# Side-chain changes in a nanobody against a DUF4176 protein

The target was a DUF4176 domain-containing protein from Bacilli.

Target sequence: MSEKLYPLGTVVYLKEGTEKLMIIGRGVVYQDQETNSEMFVDYMGCLYPSGINPNNTIFFNQENIDRVVFKGFVDEEEERFIEIYQNWEKSLSIPKKKID

Starting nanobody, numbered sequentially along the chain: EVQLVESGGGLVQPGGSLRLSCAASGFTFNGFDAIHWVRRAPGKGEELVARISLFDGNTYYADSVKGRFTISADISKNTAYLQMNSLRVEDTAVYYCARGPAIRTIFEEPNTIDHWGQGTLVTVSS

Predicted complex (target, then binder):
């Protein structure tokens, strides 16, 4: 069972990274060219503080996070979303991409 | 409103080449779009021919067209292209340009296409 996803707006460092990333997407699915099939990742991040730029967005998973600098906003909507997400994740047929 | 307009279809002999264009209006292609070329041949269903992700530049080609077709996009002209070389009779079809997200969430339906063009006929015949 996976740990809870961090909320949108959470700022992190990755284990092999030197720059801060802000989480701007969760449960992200894309067409993987290596496998020629859909795969998913836990997070899409952008560089903090410059923000969204398609050329500098980064995919990563929970296990890639080294340190949480700031945890994003959480309210009852977020709590309900996480419950729904965890149930959906268990039933997904789309394989998770391992990010090294 | 969003429009995709295909052009460049026509009659060509086997072994020939055509270049299809797909011009977008009512929106600007961006790094969260994927552009698709889908064809429908007589008596067959739809076949995804090629796809380009504007997010990372990744491409997909059907096995039937690998090495012969090339998808590309010129964002400054808001246009996508399909270069078709070494055409065969079995490539005869109506070719559609389509747009969908390059990236989706696990909550969204797979292979979502939010807009289709009207199609351009390609006929490969001697």
């Amino acid at each position: 069972m996976s740990e809870k996803l961090y909320p949108l707006g959470t700022v992190v460092y990755l284990k092999e990274g030197t720059e801060k990333l802000m989480i701007i997407g969760r449960g992200v699915v894309y067409q993987d060219q290596e496998t020629n099939s859909e795969m998913f990742v836990d997070y899409m991040g952008c560089l903090y503080p410059s923000g969204i730029n398609p050329n500098n967005t980064i995919f990563f998973n929970q296990e890639n996070i080294d340190r949480v600098v700031f945890k994003g906003f959480v309210d009852e909507e977020e709590e309900r979303f996480i419950e729904i997400y965890q149930n959906w994740e268990k039933s997904l047929s789309i394989p998770k991409k391992k990010i090294d | 409103e969003v429009q995709l307009v295909e052009s460049g279809g026509g009659l060509v002999q086997p072994g020939g080449s055509l270049r299809l264009s797909c011009a977008a209006s009512g929106f600007t292609f961006n790094g969260f779009d994927a552009i698709h070329w889908v064809r429908r041949a007589p008596g067959k269903g739809e076949e995804l021919v090629a796809r380009i992700s504007l997010f990372d530049g990744n491409t997909y080609y059907a096995d039937s067209v690998k090495g012969r077709f090339t998808i590309s996009a010129d964002i400054s002209k808001n246009t996508a292209y399909l270069q078709m070389n070494s055409l065969r009779v079995e490539d005869t079809a109506v070719y559609y340009c389509a747009r969908g997200p390059a990236i989706r969430t696990i909550f969204e339906e797979p292979n979502t296409i939010d807009h289709w063009g009207q199609g351009t006929l390609v006929t490969v015949s001697s």

All structures and binding changes came from a structure prediction model's assessment of each variant, and none was measured.

## Step 1: G31V

G31V, in CDR1, left the nanobody about as likely to bind, by the model. Glycine had only grazed target P54, whereas valine rested against its ring. The added nonpolar contact brought no clear benefit, and G31 was kept.

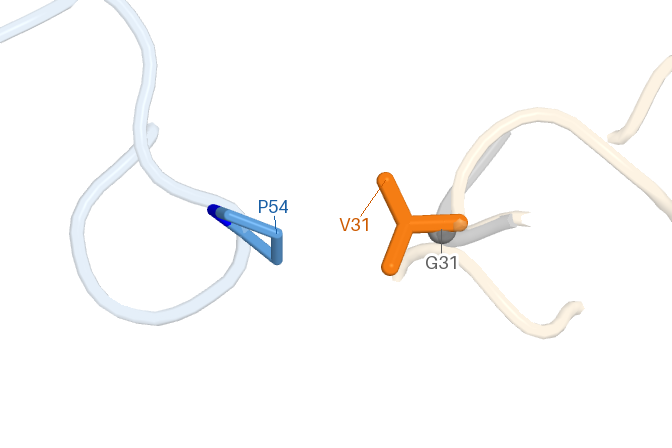
G31V beside target P54, with the old residue in gray, the new one in orange and the target in blue. In every panel, a dashed line is a polar contact in that particular model; only those that persist from model to model count as bonds in the text.

## Step 2: F107R

The model judged F107R, in CDR3, less likely to bind. Phenylalanine had nestled against the target's helical residues F81, Y85 and W88, but the arginine variant could not be placed reliably. A charged group probably suited this aromatic patch poorly, and F107 stayed.

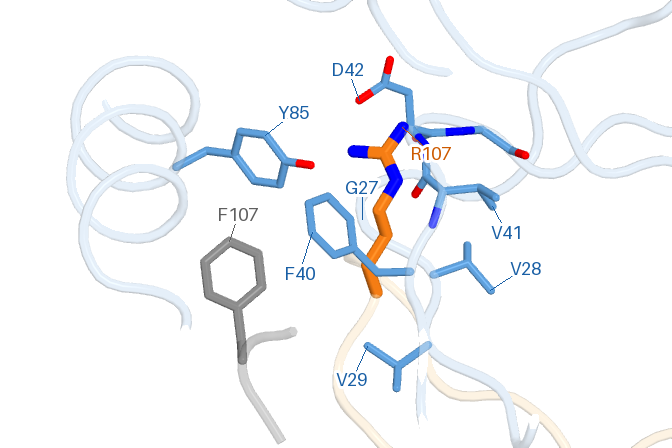
F107R laid onto the earlier design's pose, with target residues including V29, F40 and Y85.

## Step 3: I103D

I103D, also in CDR3, made predicted binding less likely and was dropped. Isoleucine had covered V28, M44 and F59 on the target's strands. The variant's position was uncertain, but burying a carboxylate among these hydrophobic side chains would be expected to cost hydration with little in return.

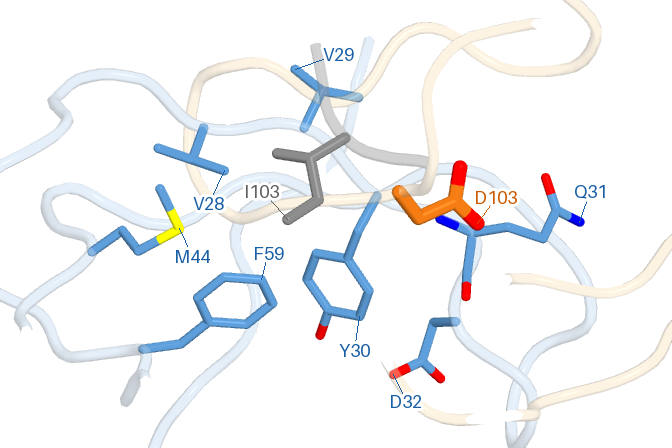
I103D superimposed on the earlier design's pose, near target V28, M44 and F59.

## Step 4: F32Y/R51A

With F32Y/R51A, spanning CDR1 and CDR2, the model found binding less likely. Binder F32 had leaned on target I52, while R51 had only brushed target Q31. No dependable arrangement emerged for the variant, so the contacts could not show which mutation was responsible. The pair was discarded.

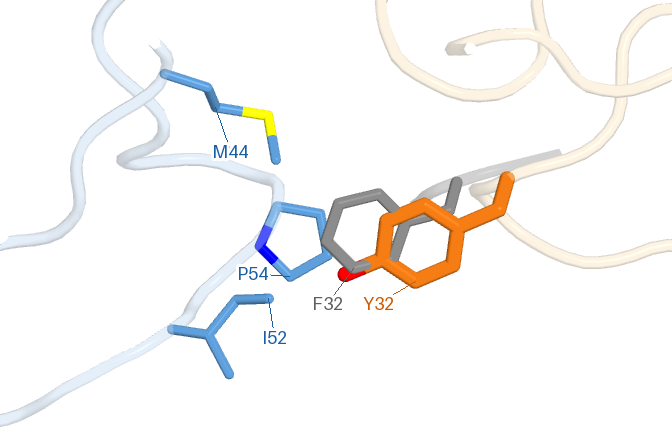
F32Y with target M44, I52 and P54.

## Step 5: F55T

The CDR2 mutation F55T made no appreciable difference to the predicted likelihood of binding. Phenylalanine had touched target M44, T57 and F59, of which threonine kept only F59. Elsewhere, binder N30 met target P54 and G31 gained a backbone hydrogen bond to target N55, while F107 lost target W88. These changes may have cancelled out, and the starting design was retained.

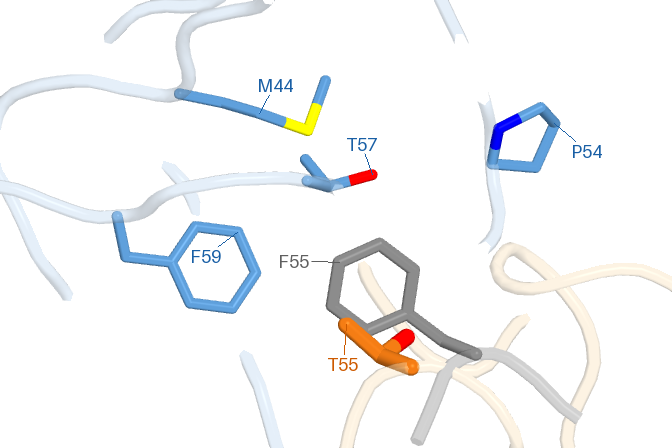
F55T among target M44, P54, T57 and F59.

## Step 6: I106Y

I106Y, in CDR3, was less likely to bind according to the model and was set aside. Isoleucine had shared a backbone-to-backbone hydrogen bond with target G27 and fitted against G27, V29, F40, Y85 and L92. The variant had no convincing placement, perhaps because tyrosine's large, rigid ring did not fit that space.

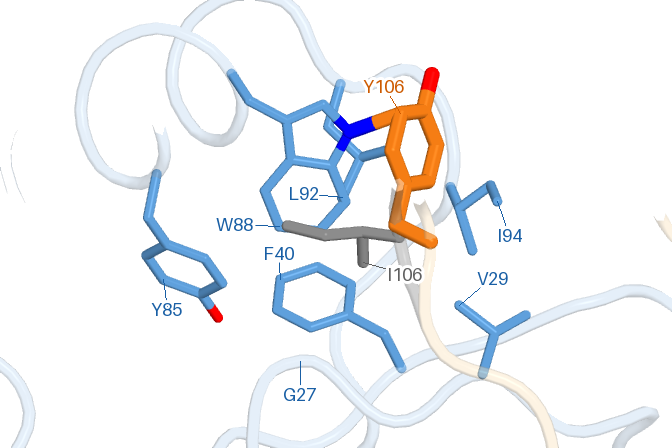
I106Y with target residues including G27, V29, F40 and Y85.

## Step 7: I106Q

I106Q also lowered the modelled likelihood of binding. Isoleucine's backbone bond and nonpolar contacts gave way to an uncertain complex. Glutamine is slimmer than tyrosine but polar, so bulk alone seemed unlikely to explain both results. The site probably preferred a compact hydrophobic residue, and I106 remained.

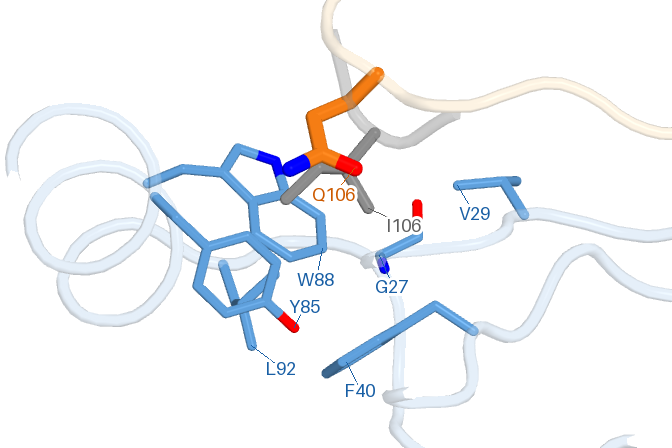
I106Q near target G27, V29, F40, Y85, W88 and L92.

## Step 8: I103H/T105V

The CDR3 pair I103H/T105V was predicted to be less likely to bind and was not kept. Binder I103 had lain on target V28, M44 and F59, whereas T105 had skimmed target R26, G27 and V29. The model could not settle the variant's position. A polar histidine may have disturbed the hydrophobic patch, although neither mutation was tested alone.

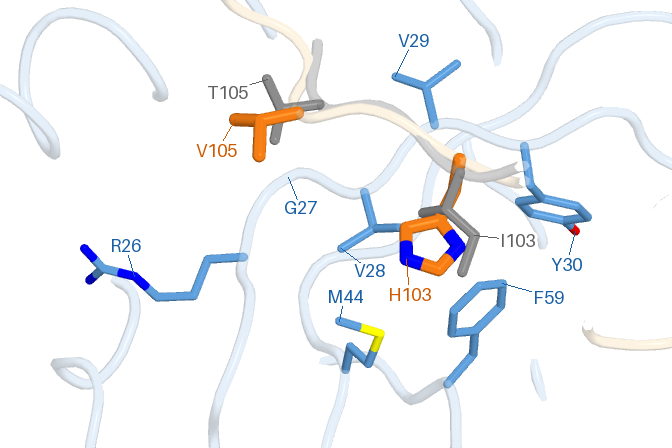
I103H/T105V with target residues including R26, V28, M44 and F59.

## Step 9: F32Y/N58A

F32Y/N58A, in CDR1 and CDR2, was more likely to bind, by the model, and became the best design so far. Tyrosine preserved the contact with target I52, reached P54 and hydrogen-bonded to T57. At binder position 58, asparagine had rested on target Q33, whereas alanine lay against Q31. Binder F55 lost target M44.

Tyrosine's hydroxyl offered a plausible advantage, but neither mutation could take sole credit. The contrast with step 4 suggested that the mutation accompanying F32Y mattered.

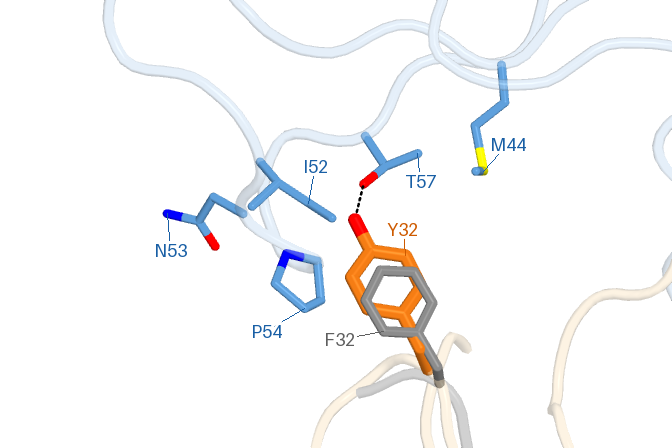
F32Y alongside target M44, I52, N53, P54 and T57.

## Step 10: F107R

Repeated on the new background, F107R made binding far less likely in the model and was rejected. Phenylalanine had still adjoined target F81, Y85 and W88, and arginine again yielded no trustworthy complex. This reinforced the inference that the helical patch needed a nonpolar partner.

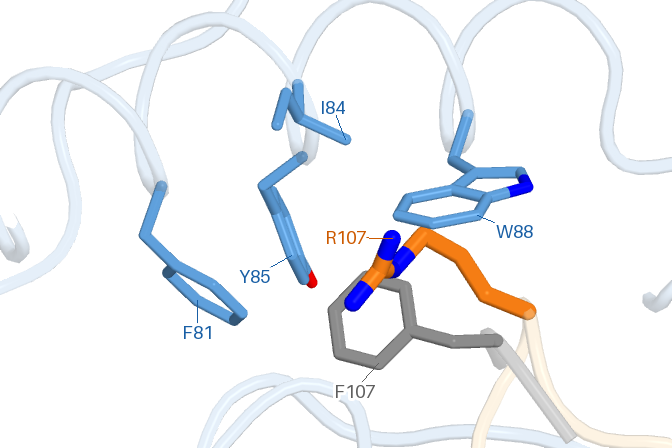
F107R overlaid on the earlier design's pose, beside target F81, I84, Y85 and W88.

## Step 11: T105E/F107P

The model rated T105E/F107P far less likely to bind, so neither CDR3 mutation was carried forward. Glutamate put a charge where threonine had lightly touched target R26, G27 and V29. Proline removed the aromatic ring facing target F81, Y85 and W88 and restricted the backbone. Either could have contributed, and the variant's placement was too uncertain to tell.

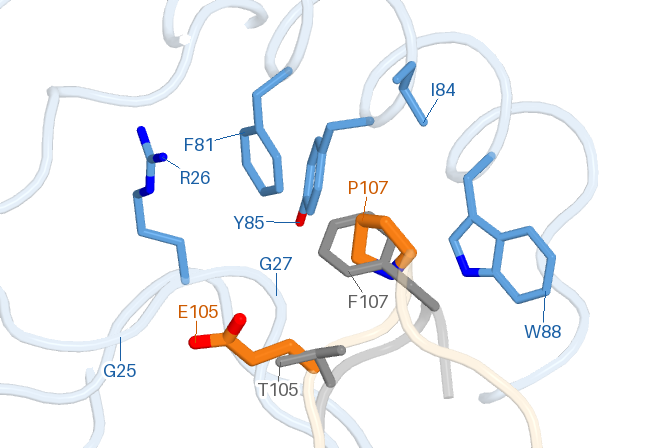
T105E/F107P with target residues including R26, G27, F81 and W88.

## Step 12: G31M

Predicted binding became less likely with G31M, and glycine stayed in CDR1. Like valine earlier, methionine made fuller contact with target P54. This time, however, binder Y32 lost both its P54 contact and its hydrogen bond to target T57. The longer side chain may have competed with the neighbouring tyrosine, which had been absent in step 1.

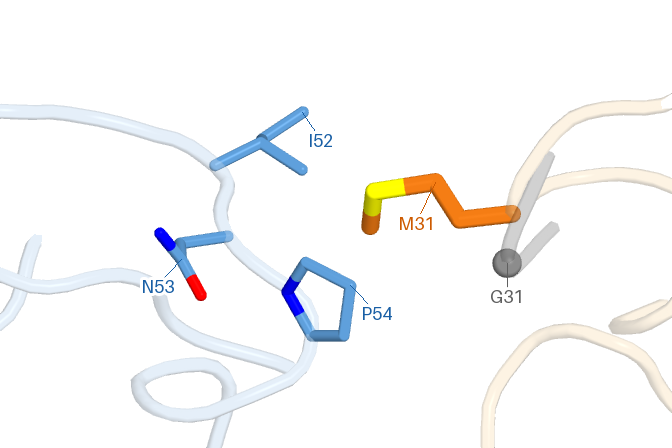
G31M next to target I52, N53 and P54.

## Step 13: F55L

F55L raised the modelled likelihood of binding and was carried forward. Leucine maintained this CDR2 position's contacts with target T57 and F59 and added Y30, although binder Y32 lost its hydrogen bond to T57. Together with the neutral threonine result, this suggested that an aromatic ring was unnecessary and that leucine's branched hydrocarbon fitted better.

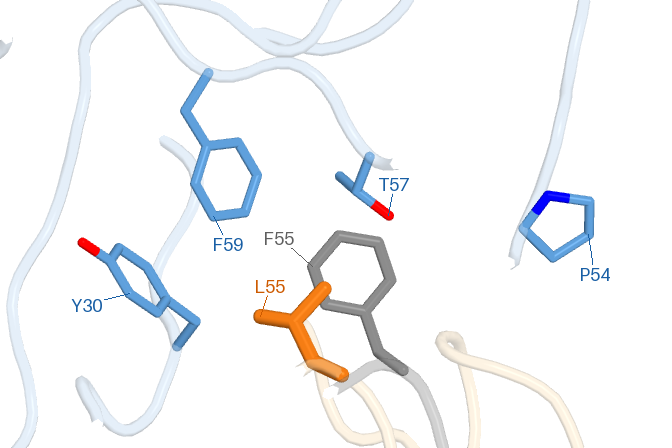
F55L among target Y30, P54, T57 and F59.

## Step 14: D56N

By the model, the CDR2 mutation D56N made the nanobody far more likely to bind, giving a new best design so far. Aspartate had hydrogen-bonded to the backbone of target Q33. Asparagine bonded to the backbone of target Q31, made a backbone hydrogen bond to Q33 and also rested against it. Unlike a carboxylate, its neutral amide can donate hydrogen bonds, which probably suited this stretch.

Elsewhere, binder G31 gained a backbone hydrogen bond to target N55, Y32 exchanged target I52 for M44, and F107 lost target Y85.

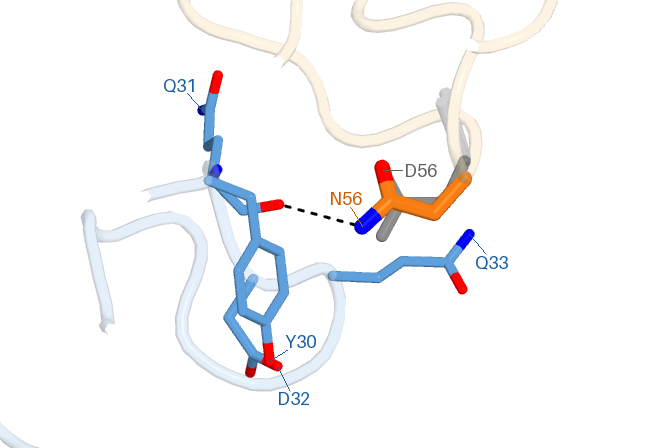
D56N beside target Y30, Q31, D32 and Q33.

## Step 15: I106K

I106K left the design far less likely to bind in the prediction and was discarded. Isoleucine had paired with the backbone of target G27 and sat against G27, V29, Y85 and W88. The lysine variant had no reliable binding geometry. As with tyrosine and glutamine, a longer side chain with a polar end seemed ill suited to these hydrophobic surroundings.

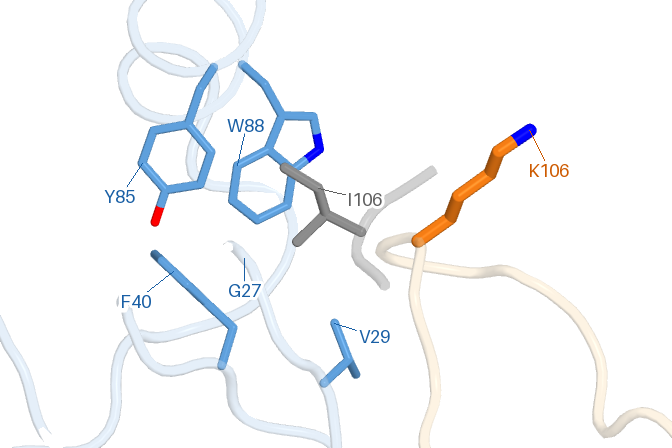
I106K laid onto the earlier design's pose, with target G27, V29, F40, Y85 and W88.

## Step 16: N30L/N56Q

For N30L/N56Q, in CDR1 and CDR2, the computed likelihood of binding fell sharply. Binder N30 had touched target P54, but leucine found no consistent partner. Glutamine lay against target F59 and gave up asparagine's hydrogen bonds to Q31 and Q33. Binder G31 also lost its backbone bonds to target P54 and N55, and Y32 lost target M44.

New contacts from binder Y32, I103 and I106 to target I52, V28 and L92, respectively, apparently could not compensate. The two mutations' effects were not separated, and both asparagines were kept.

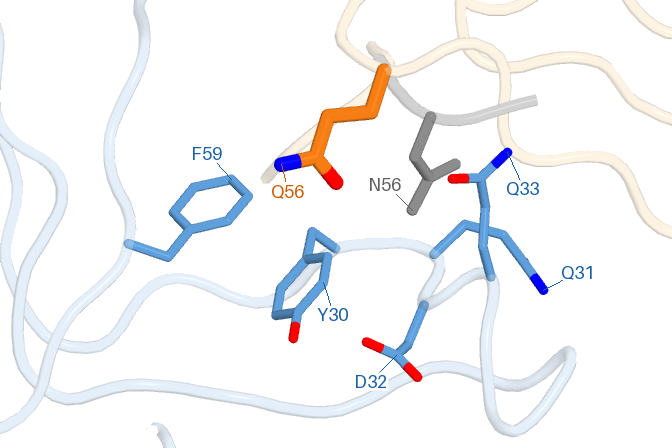
N56Q with target Y30, Q31, D32, Q33 and F59.

## Step 17: R51Q/R104Y

R51Q/R104Y, in CDR2 and CDR3, was less likely to bind, by the model, and was not adopted. Binder R51 had by now formed a hydrogen bond to target Q31, which glutamine scarcely reached. Tyrosine preserved R104's backbone pairing and contact with target V29 but replaced its salt bridge to E38 with a hydrogen bond. Binder N56 also stopped resting on target Q33, and T59 lost its backbone bond to target Q31. Losing either arginine could have explained the decline.

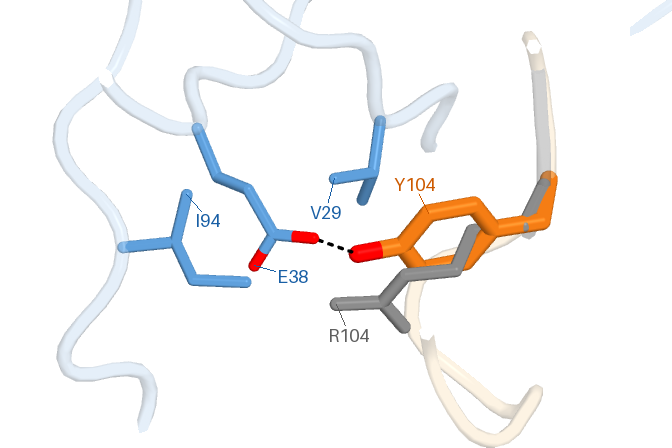
R104Y near target V29, E38 and I94.

## The final design

The best design overall carried F32Y/F55L/D56N/N58A. It was predicted to be far more likely to bind than the start, with a confidently modelled interface.

Final sequence: EVQLVESGGGLVQPGGSLRLSCAASGFTFNGYDAIHWVRRAPGKGEELVARISLLNGATYYADSVKGRFTISADISKNTAYLQMNSLRVEDTAVYYCARGPAIRTIFEEPNTIDHWGQGTLVTVSS

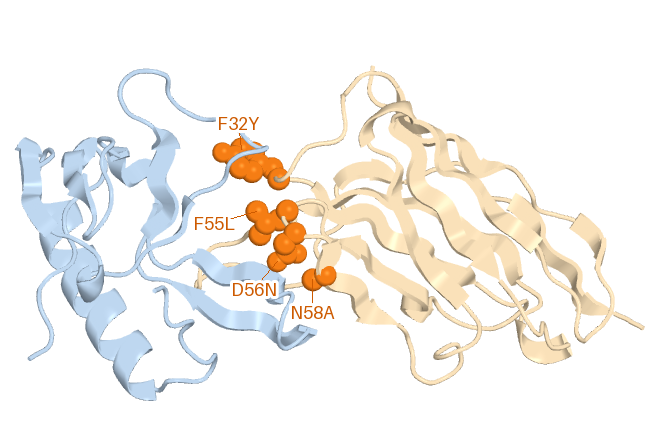
The final complex, with the target in pale blue, the binder in pale orange and the F32Y/F55L/D56N/N58A side chains as orange spheres.

## What the target wants from a binder

The predictions favored hydrophobic anchors in CDR3: I103 against target M44 and F59, I106 against V29, Y85 and W88, and aromatic F107 against F81 and I84. Between them, binder R104 paired with the backbone of target V29 and supplied a positive charge for E38.

In CDR2, they favored leucine at 55 and especially asparagine at 56, a short, neutral hydrogen-bonding partner for target Q31 and Q33. Binder G31 bonded to target P54 and N55 through its backbone, and neither larger residue tried there helped. Binder N30, Y32, R51, A58 and R104 were supported only by paired mutations.

The model's results argued against charged or polar replacements at binder positions 103, 106 and 107, and against trading the hydrogen bonds of CDR1 and CDR2 for extra nonpolar contact.